Nanobody variants against an ABM domain-containing protein

The target is an ABM domain-containing protein from Actinomycetes.

Target sequence: MLVVTRLRTPSGPDTPSGPGNPDPAAEQGLREGLLRALAILAAKPGYVGGGVGRNIDDPTLWVLTTHWKNVGSYRRALGSYEGKMHIQPLMVHALDEPSAYEVVEEGTDLNEARSRSLG

Starting nanobody (the binder), numbered sequentially along the chain: QVQLQESGGGLVQPGGSLRLSCAASGFTIDKATMSWVRQAPGEGREWVSSIFVDDGDTYYADSVKGRFTIARDNVKNTLYLLMDSLKSDDTAVYYCARLKRNRTSLSWGQGTQVTVSS

Here is the predicted structure of the unmutated complex.
Amino acid sequence: MLVVTRLRTPSGPDTPSGPGNPDPAAEQGLREGLLRALAILAAKPGYVGGGVGRNIDDPTLWVLTTHWKNVGSYRRALGSYEGKMHIQPLMVHALDEPSAYEVVEEGTDLNEARSRSLG
Amino acid sequence: QVQLQESGGGLVQPGGSLRLSCAASGFTIDKATMSWVRQAPGEGREWVSSIFVDDGDTYYADSVKGRFTIARDNVKNTLYLLMDSLKSDDTAVYYCARLKRNRTSLSWGQGTQVTVSS
């Protein structure tokens, strides 16, 4: 299970949207929130790996990536008290796009793939 | 199409109360994690409250805990935010938001203005 969430630095008073220089306070808040979220998720059963990044061409664009043994491990991590309290506030900054992917390796049978609710 | 329509905002004195409503269409409200988010003038968006699909439990930001209540009416397919003991710091546009299936992102309504002023 791969999860890729892209987020935009919160708008400052001067520049509501678009590429450019992010508000330093908003950037620091997002950075701290994402690193906290990663640390919480990394401590949950079924976590395999992940990272936080900032786009090299657009410094207002950030990413949180995680890898999980299965969908159930991911759902249980998000359903925890820490997940609900520390992940939900970050989602207000997330881009409106698909974020959850099943792992594809040699031999993966995608004929059994079905739509799923992640909660 | 999923649509969210907020209403119930207005001008209120400090210490007053309001009930915000969010009419949902295109999905059944008790089958989604629903949130209230606010944005004050010149500030970023701030999470206010959520009601989670998996257990129906409610969560609140520290700034509103004890004063605000999130609720849903499955018959009317409507989300509510009951706001009591309002303060000037609560002045913002309030958005209803739905956690999208298989995503970590939210879909948003148009917002309703709440102004707390003496």
């Amino acid at each position: 299970m791969l999860v890729v969430t892209r987020l935009r630095t919160p708008s400052g008073p001067d520049t509501p949207s678009g590429p450019g220089n992010p508000d330093p306070a908003a950037e620091q808040g997002l950075r701290e929130g994402l690193l906290r979220a990663l640390a919480i998720l990394a401590a949950k059963p079924g976590y395999v790996g992940g990272g936080v990044g900032r786009n090299i061409d657009d410094p207002t664009l950030w990413v949180l990536t995680t890898h999980w043994k299965n969908v159930g491990s991911y759902r249980r991590a998000l359903g925890s008290y820490e997940g609900k309290m520390h992940i939900q506030p970050l989602m207000v900054h997330a881009l409106d796009e698909p974020s959850a992917y099943e792992v594809v390796e040699e031999g993966t049978d995608l004929n059994e793939a079905r739509s799923r609710s992640l909660g | 199409q999923v649509q969210l329509q907020e209403s119930g905002g207005g001008l209120v004195q400090p210490g007053g109360s309001l009930r915000l409503s969010c009419a949902a269409s295109g999905f059944t409200i008790d089958k989604a994690t629903m949130s209230w988010v606010r944005q004050a003038p010149g500030e970023g968006r701030e999470w206010v409250s959520s009601i989670f699909v998996d257990d129906g439990d409610t969560y609140y930001a520290d700034s509103v805990k004890g004063r605000f209540t999130i609720a849903r009416d499955n018959v009317k397919n409507t989300l509510y935010l009951l706001m009591d003991s309002l303060k000037s710091d609560d002045t913002a546009v309030y958005y209803c938001a739905r956690l999208k299936r298989n995503r970590t992102s939210l879909s948003w309504g148009q917002g309703t203005q709440v102004t707390v002023s003496s």

Every structure and every effect on binding described here is computed rather than measured.

1. Scoring F52P+D55I suggests much poorer binding to the target. In the starting binder, CDR2 residue Phe52 rests against target Lys84 and Gln88, while binder Asp55 forms a salt bridge with that lysine. The changes remove both an aromatic surface and a complementary charge, and proline may also distort the loop. The variant cannot be placed reliably on the target, so its contacts are unknown. The starting design remains the running best.

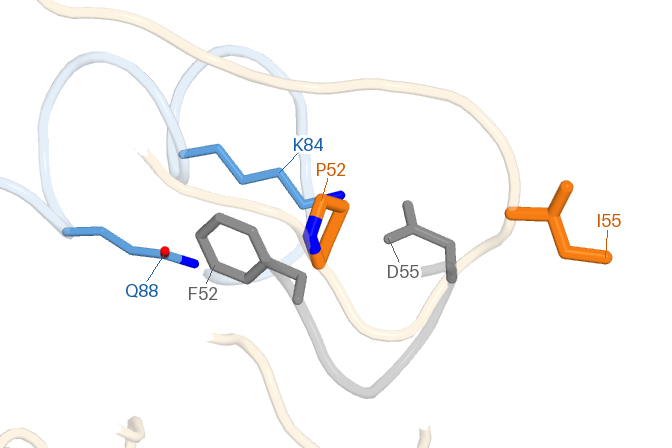
F52P+D55I beside target Lys84 and Gln88, with old side chains in gray, new ones in orange and target residues in blue. Here and below, any dashes link polar atoms that lie close in one sampled model; the text counts only contacts that most of the models share.

2. For D54L+R103K, predicted binding to the target is lower. Binder Asp54 pairs with target Lys84, and CDR3 residue Arg103 pairs with target Asp96 while lying along Glu97 and Pro98. Neither replacement holds a contact, and binder Thr104 loses hydrogen bonds to target Thr5 and Ser99. Lysine keeps the positive charge, so arginine's reach and flat tip may matter, though the two changes cannot be separated. Both are dropped.

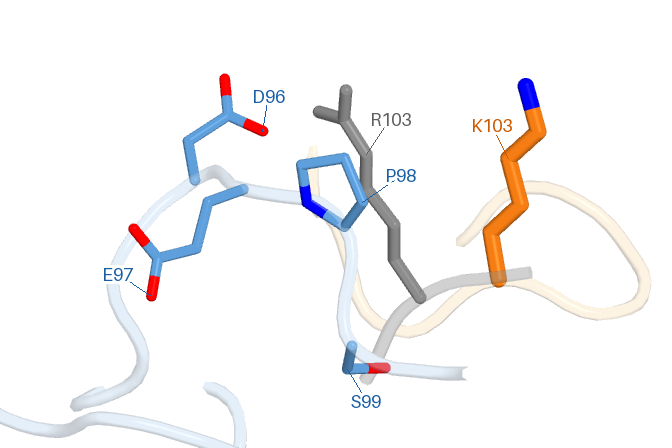
R103K beside target Asp96, Glu97, Pro98 and Ser99.

3. Binding after T33I is predicted to be better than that of the running best. Thr33, in CDR1, has no stable partner, and isoleucine only grazes target Gln88. Nearby, the salt bridge to target Lys84 passes from binder Asp54 and Asp55 to Asp57. The larger nonpolar side chain may adjust how the neighboring loop sits, but its own contact explains little. T33I is carried forward.

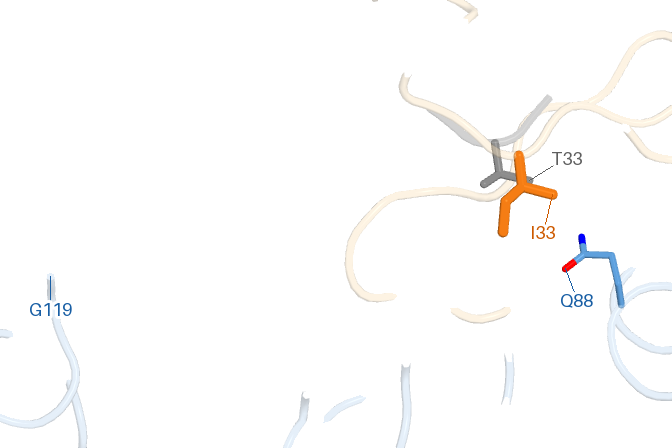
T33I with target Gln88 and Gly119.

4. Scoring I33H+S50N+L99W+L106E predicts poorer binding. In CDR3, Trp99 gains packing against target Met91 and Val92, but Glu106 gives up the contact that leucine makes with the same pair. Binder His33 and Asn50 stay marginal, like the residues they replace, and binder Lys100 loses its salt bridge to target Asp96. A carboxylate is plausibly a poor match for the nonpolar helical patch, and binder Arg101 now approaches the like charge of target Arg75. None of the changes is kept.

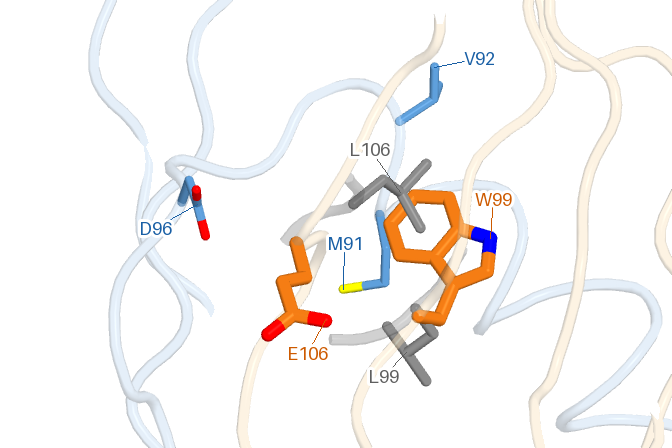
L106E and L99W near target Met91, Val92 and Asp96, with the old binder overlaid on the new pose.

5. For R101E, computed binding is lower. The change reverses a charge in CDR3, yet neither arginine nor glutamate keeps a consistent contact with the target here. The contacts do not explain the loss, and the running best keeps Arg101.

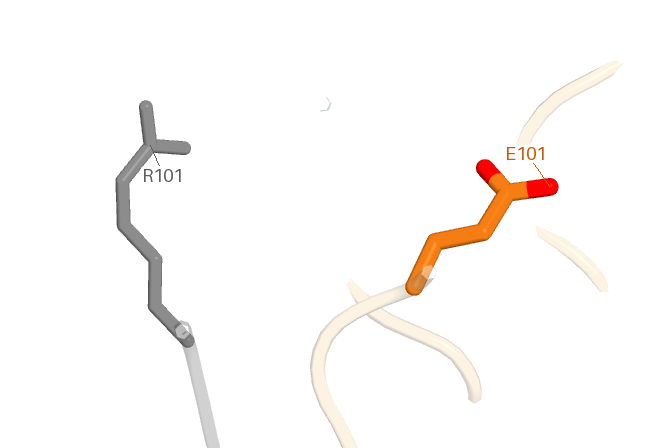
R101E with the old binder overlaid on the new pose and no target residue near enough to draw.

6. Modelled binding after F52D+Y59F+K100H+T104F is on par with that of the running best. Binder Asp52 trades phenylalanine's contact with target Gln88 for a salt bridge to Lys84, while binder Phe59 covers target Tyr81, Lys84 and Met85 as tyrosine does. In CDR3, His100 loses the salt bridge to target Asp96. Binder Phe104 gives up a hydrogen bond to target Thr5 but reaches the nonpolar Leu78 and Ile87. Gains and losses may cancel, and the running best stands.

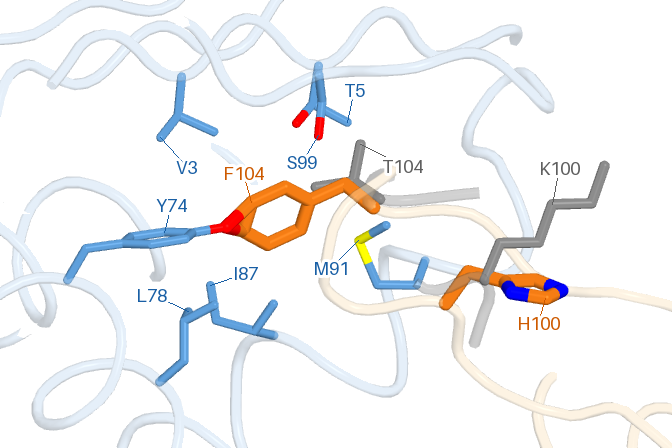
T104F and K100H with target residues including Thr5, Leu78, Ile87, Met91 and Ser99.

7. Scoring N102S points to poorer predicted binding. Asn102, in CDR3, brushes target Arg75, Pro98, Ser99 and Ala100, whereas the shorter serine brushes only Ser99. The lost reach may matter in this version of the loop, although such faint contacts are weak evidence. The change is set aside.

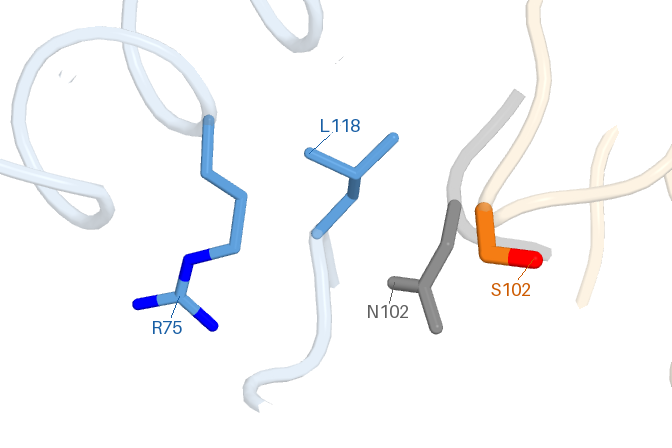
N102S with target Arg75 and Leu118.

8. For L99F+R101E+T104G+S105F, predicted binding is higher. Binder Phe105 covers target Met91 and Val92, replacing serine's hydrogen bond to Asp96, and binder Phe99 presses against target Gln88 and Met91, where leucine only skims Gln88. Binder Glu101 now meets target Leu78, and framework Arg45 and Trp47 gain packing. Binder Gly104 loses threonine's hydrogen bonds, and the salt bridges from binder Asp57 and Lys100 disappear. Aromatic cover of the helical patch may outweigh these polar losses, but no single change can be credited. All four are carried forward, including R101E, which is unfavorable alone in design 5.

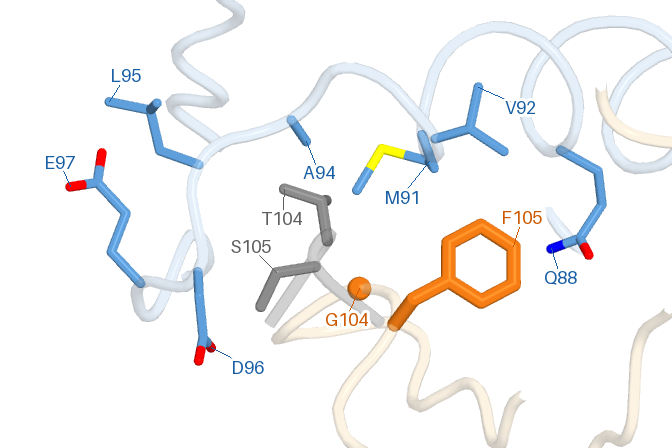
T104G and S105F with target residues including Gln88, Met91, Val92 and Asp96.

9. Binding after F105G+L106F is expected to be far worse than that of the running best. The aromatic ring moves one place along CDR3: Phe106 takes over target Met91 and Val92, while binder Gly105 scarcely reaches target Ala94. Binder Lys100 regains its salt bridge, but framework Arg45 leaves target Val92, and framework Trp47 leaves target Met85 and Gln88. Covering the same patch from another position seems to disturb how the rest of the binder sits. Neither change is kept.

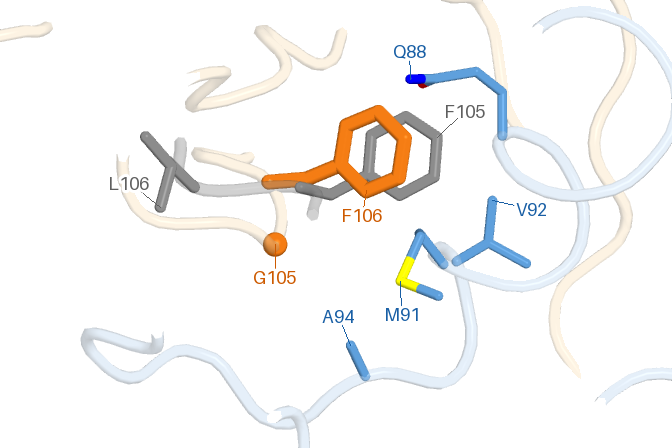
L106F and F105G near target Gln88, Met91, Val92 and Ala94, with the old binder overlaid on the new pose.

10. Scoring N102S on the present running best predicts essentially unchanged binding. With either side chain, binder residue 102 hydrogen-bonds through its backbone to target Ser99. That probably explains the difference from design 7: in the remodelled CDR3, the contact depends on main-chain atoms that both residues share. The running best keeps Asn102.

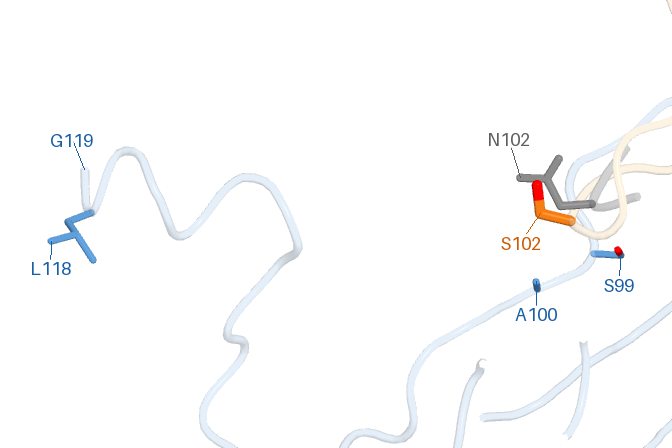
N102S with target Ser99, Ala100, Leu118 and Gly119.

11. For S50H+Y59W+E101M+R103Y, modelled binding is lower. Binder His50 keeps the hydrogen bond to target Gln88, binder Trp59 keeps tyrosine's packing partners, and binder Met101 extends to target Arg75 and Gln88. Binder Tyr103 replaces the salt bridge to target Asp96 with a hydrogen bond. Meanwhile, binder Ser35 loses its bond to target Gln88, and framework Trp47 parts from target Met85 and Gln88. The added bulk may displace useful contacts, and the lost charge pair may also cost. The running best stands.

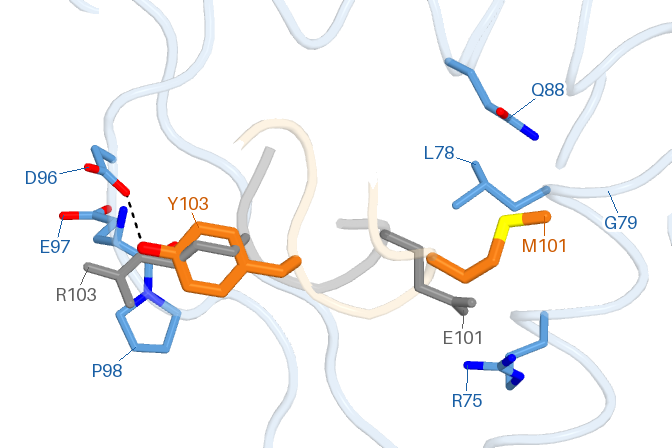
R103Y and E101M with target residues including Arg75, Leu78, Asp96, Glu97 and Pro98.

12. Computed binding after K100L is worse than that of the running best. Neither side chain at this CDR3 position has a lasting target contact, and the only difference is a new backbone hydrogen bond between binder Gly44 and target Ser11. These contacts leave the result unexplained. Lys100 stays in the binder.

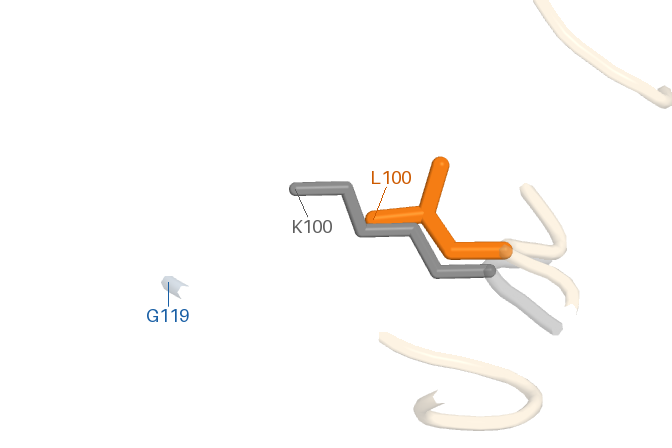
K100L with target Gly119.

13. Scoring E101R+N102S+R103E+F105P predicts poorer binding. Binder Arg101 loses glutamate's contact with target Leu78, and binder Ser102 lacks the backbone bonds to target Ser99. Binder Glu103 bonds to that serine instead, but cannot form arginine's salt bridge with target Asp96. Binder Pro105 no longer covers target Met91 and Val92. An acid beside an acidic loop and the loss of the aromatic ring are both plausible causes. The set is dropped.

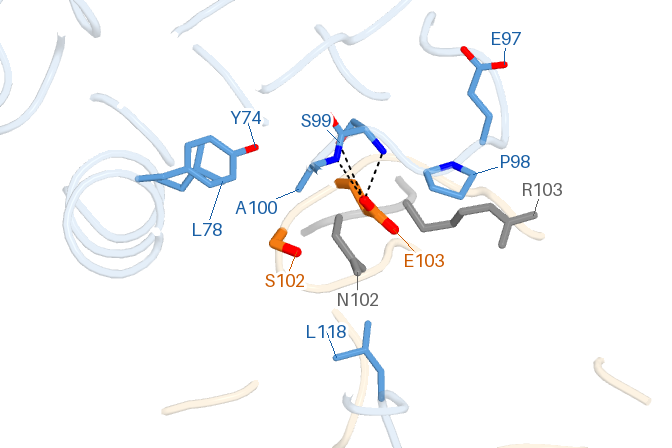
R103E and N102S with target residues including Tyr74, Leu78, Glu97, Pro98 and Ser99.

14. For D55Q, expected binding is lower. Asp55, in CDR2, has no firm contact in the running best, and glutamine only just reaches target Lys84. Target Gln88 also loses its hydrogen bond from binder Ser35 and its packing with binder Phe52. A negative charge near the lysine may help position CDR2 even without a persistent salt bridge. The binder keeps Asp55.

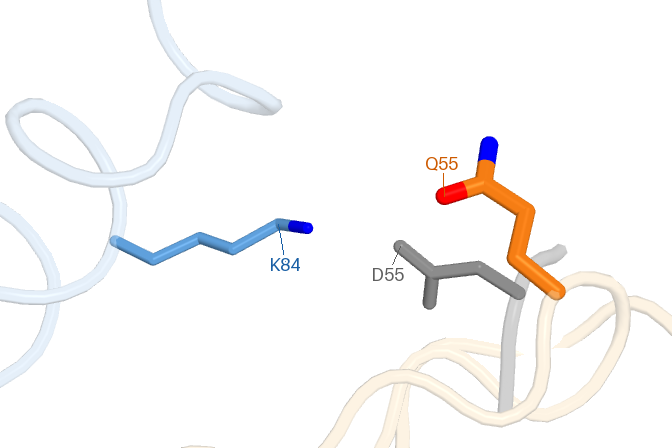
D55Q beside target Lys84.

15. Binding after F105H is predicted to be worse than that of the running best. Phenylalanine's packing against target Met91 and Val92 gives way to glancing contacts with Met91, Ala94 and Asp96. Binder Ser35 and Trp47 both lose hold of target Gln88, although binder Asp57 regains its salt bridge. This single change suggests that the patch prefers a nonpolar ring to a smaller, polar one. The binder keeps Phe105.

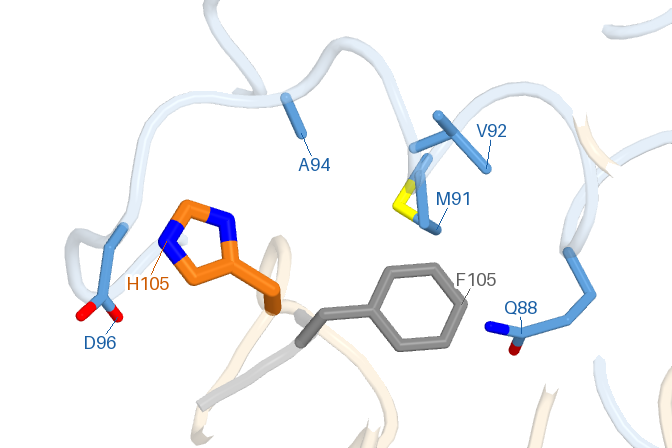
F105H with target Gln88, Met91, Val92, Ala94 and Asp96.

16. Scoring Y59V+N102S gives better predicted binding. Val59, in CDR2, still sits against target Tyr81, Lys84 and Met85. It lacks tyrosine's hydrogen bond to the lysine, which now pairs with binder Asp57. Binder Ser102 preserves the backbone bonds to target Ser99, and binder Glu101 gains contact with target Arg75. Because N102S alone is neutral in design 10, Y59V probably drives the gain, perhaps by making room for the salt bridge. Both changes are carried forward.

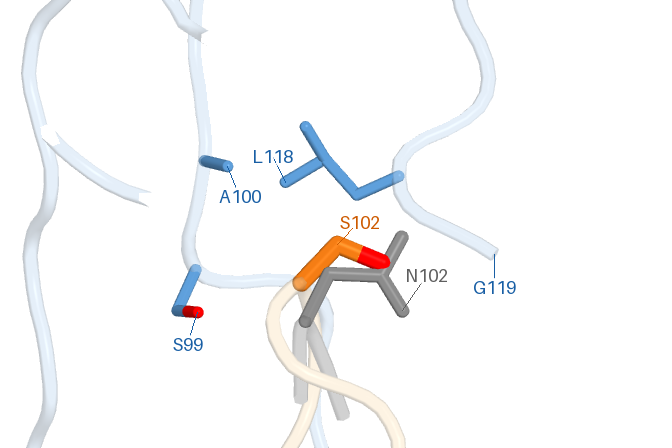
N102S with target Ser99, Ala100, Leu118 and Gly119.

The best design overall is design 16, which carries T33I+Y59V+L99F+R101E+N102S+T104G+S105F. It is predicted to bind far better than the start, and its interface is modelled with confidence.

Final sequence: QVQLQESGGGLVQPGGSLRLSCAASGFTIDKAIMSWVRQAPGEGREWVSSIFVDDGDTVYADSVKGRFTIARDNVKNTLYLLMDSLKSDDTAVYYCARFKESRGFLSWGQGTQVTVSS

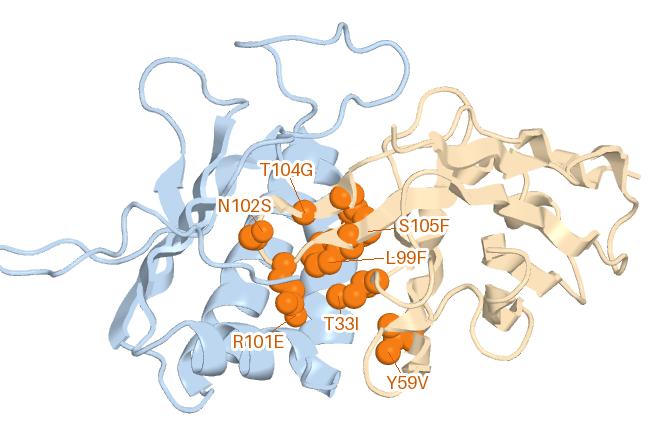
The whole final complex, with the target in pale blue, the binder in pale orange and side chains that differ from the start as orange spheres.

The predictions favor nonpolar cover of the target's helical surface at Gln88, Met91 and Val92. Binder Phe99 and Phe105 supply it, supported by framework Val37, Arg45 and Trp47, and the evidence is most direct for phenylalanine at 105. The small hydroxyl side chains of binder Ser35 and Ser50 add hydrogen bonds to target Gln88.

On either side, the predictions favor complementary charge. Target Lys84 is met by binder Asp55 and Asp57, with Phe52 and a compact Val59 alongside, and isoleucine is preferred to threonine at binder position 33. Target Asp96 is met by binder Arg103. In the remodelled CDR3, Glu101 lies against target Arg75 and Leu78, while binder position 102 holds target Ser99 through its backbone and accepts asparagine or serine.

The predictions disfavor shifting the binder's ring from 105 to 106, making that ring polar, or removing charge through D55Q or K100L, even where no direct contact is evident. Combinations that replace binder Arg103 or put proline at position 52 also fare worse. New contacts often fail to help when binder Ser35 or Trp47 loses its hold on the target helix, so each change is best judged across the whole interface.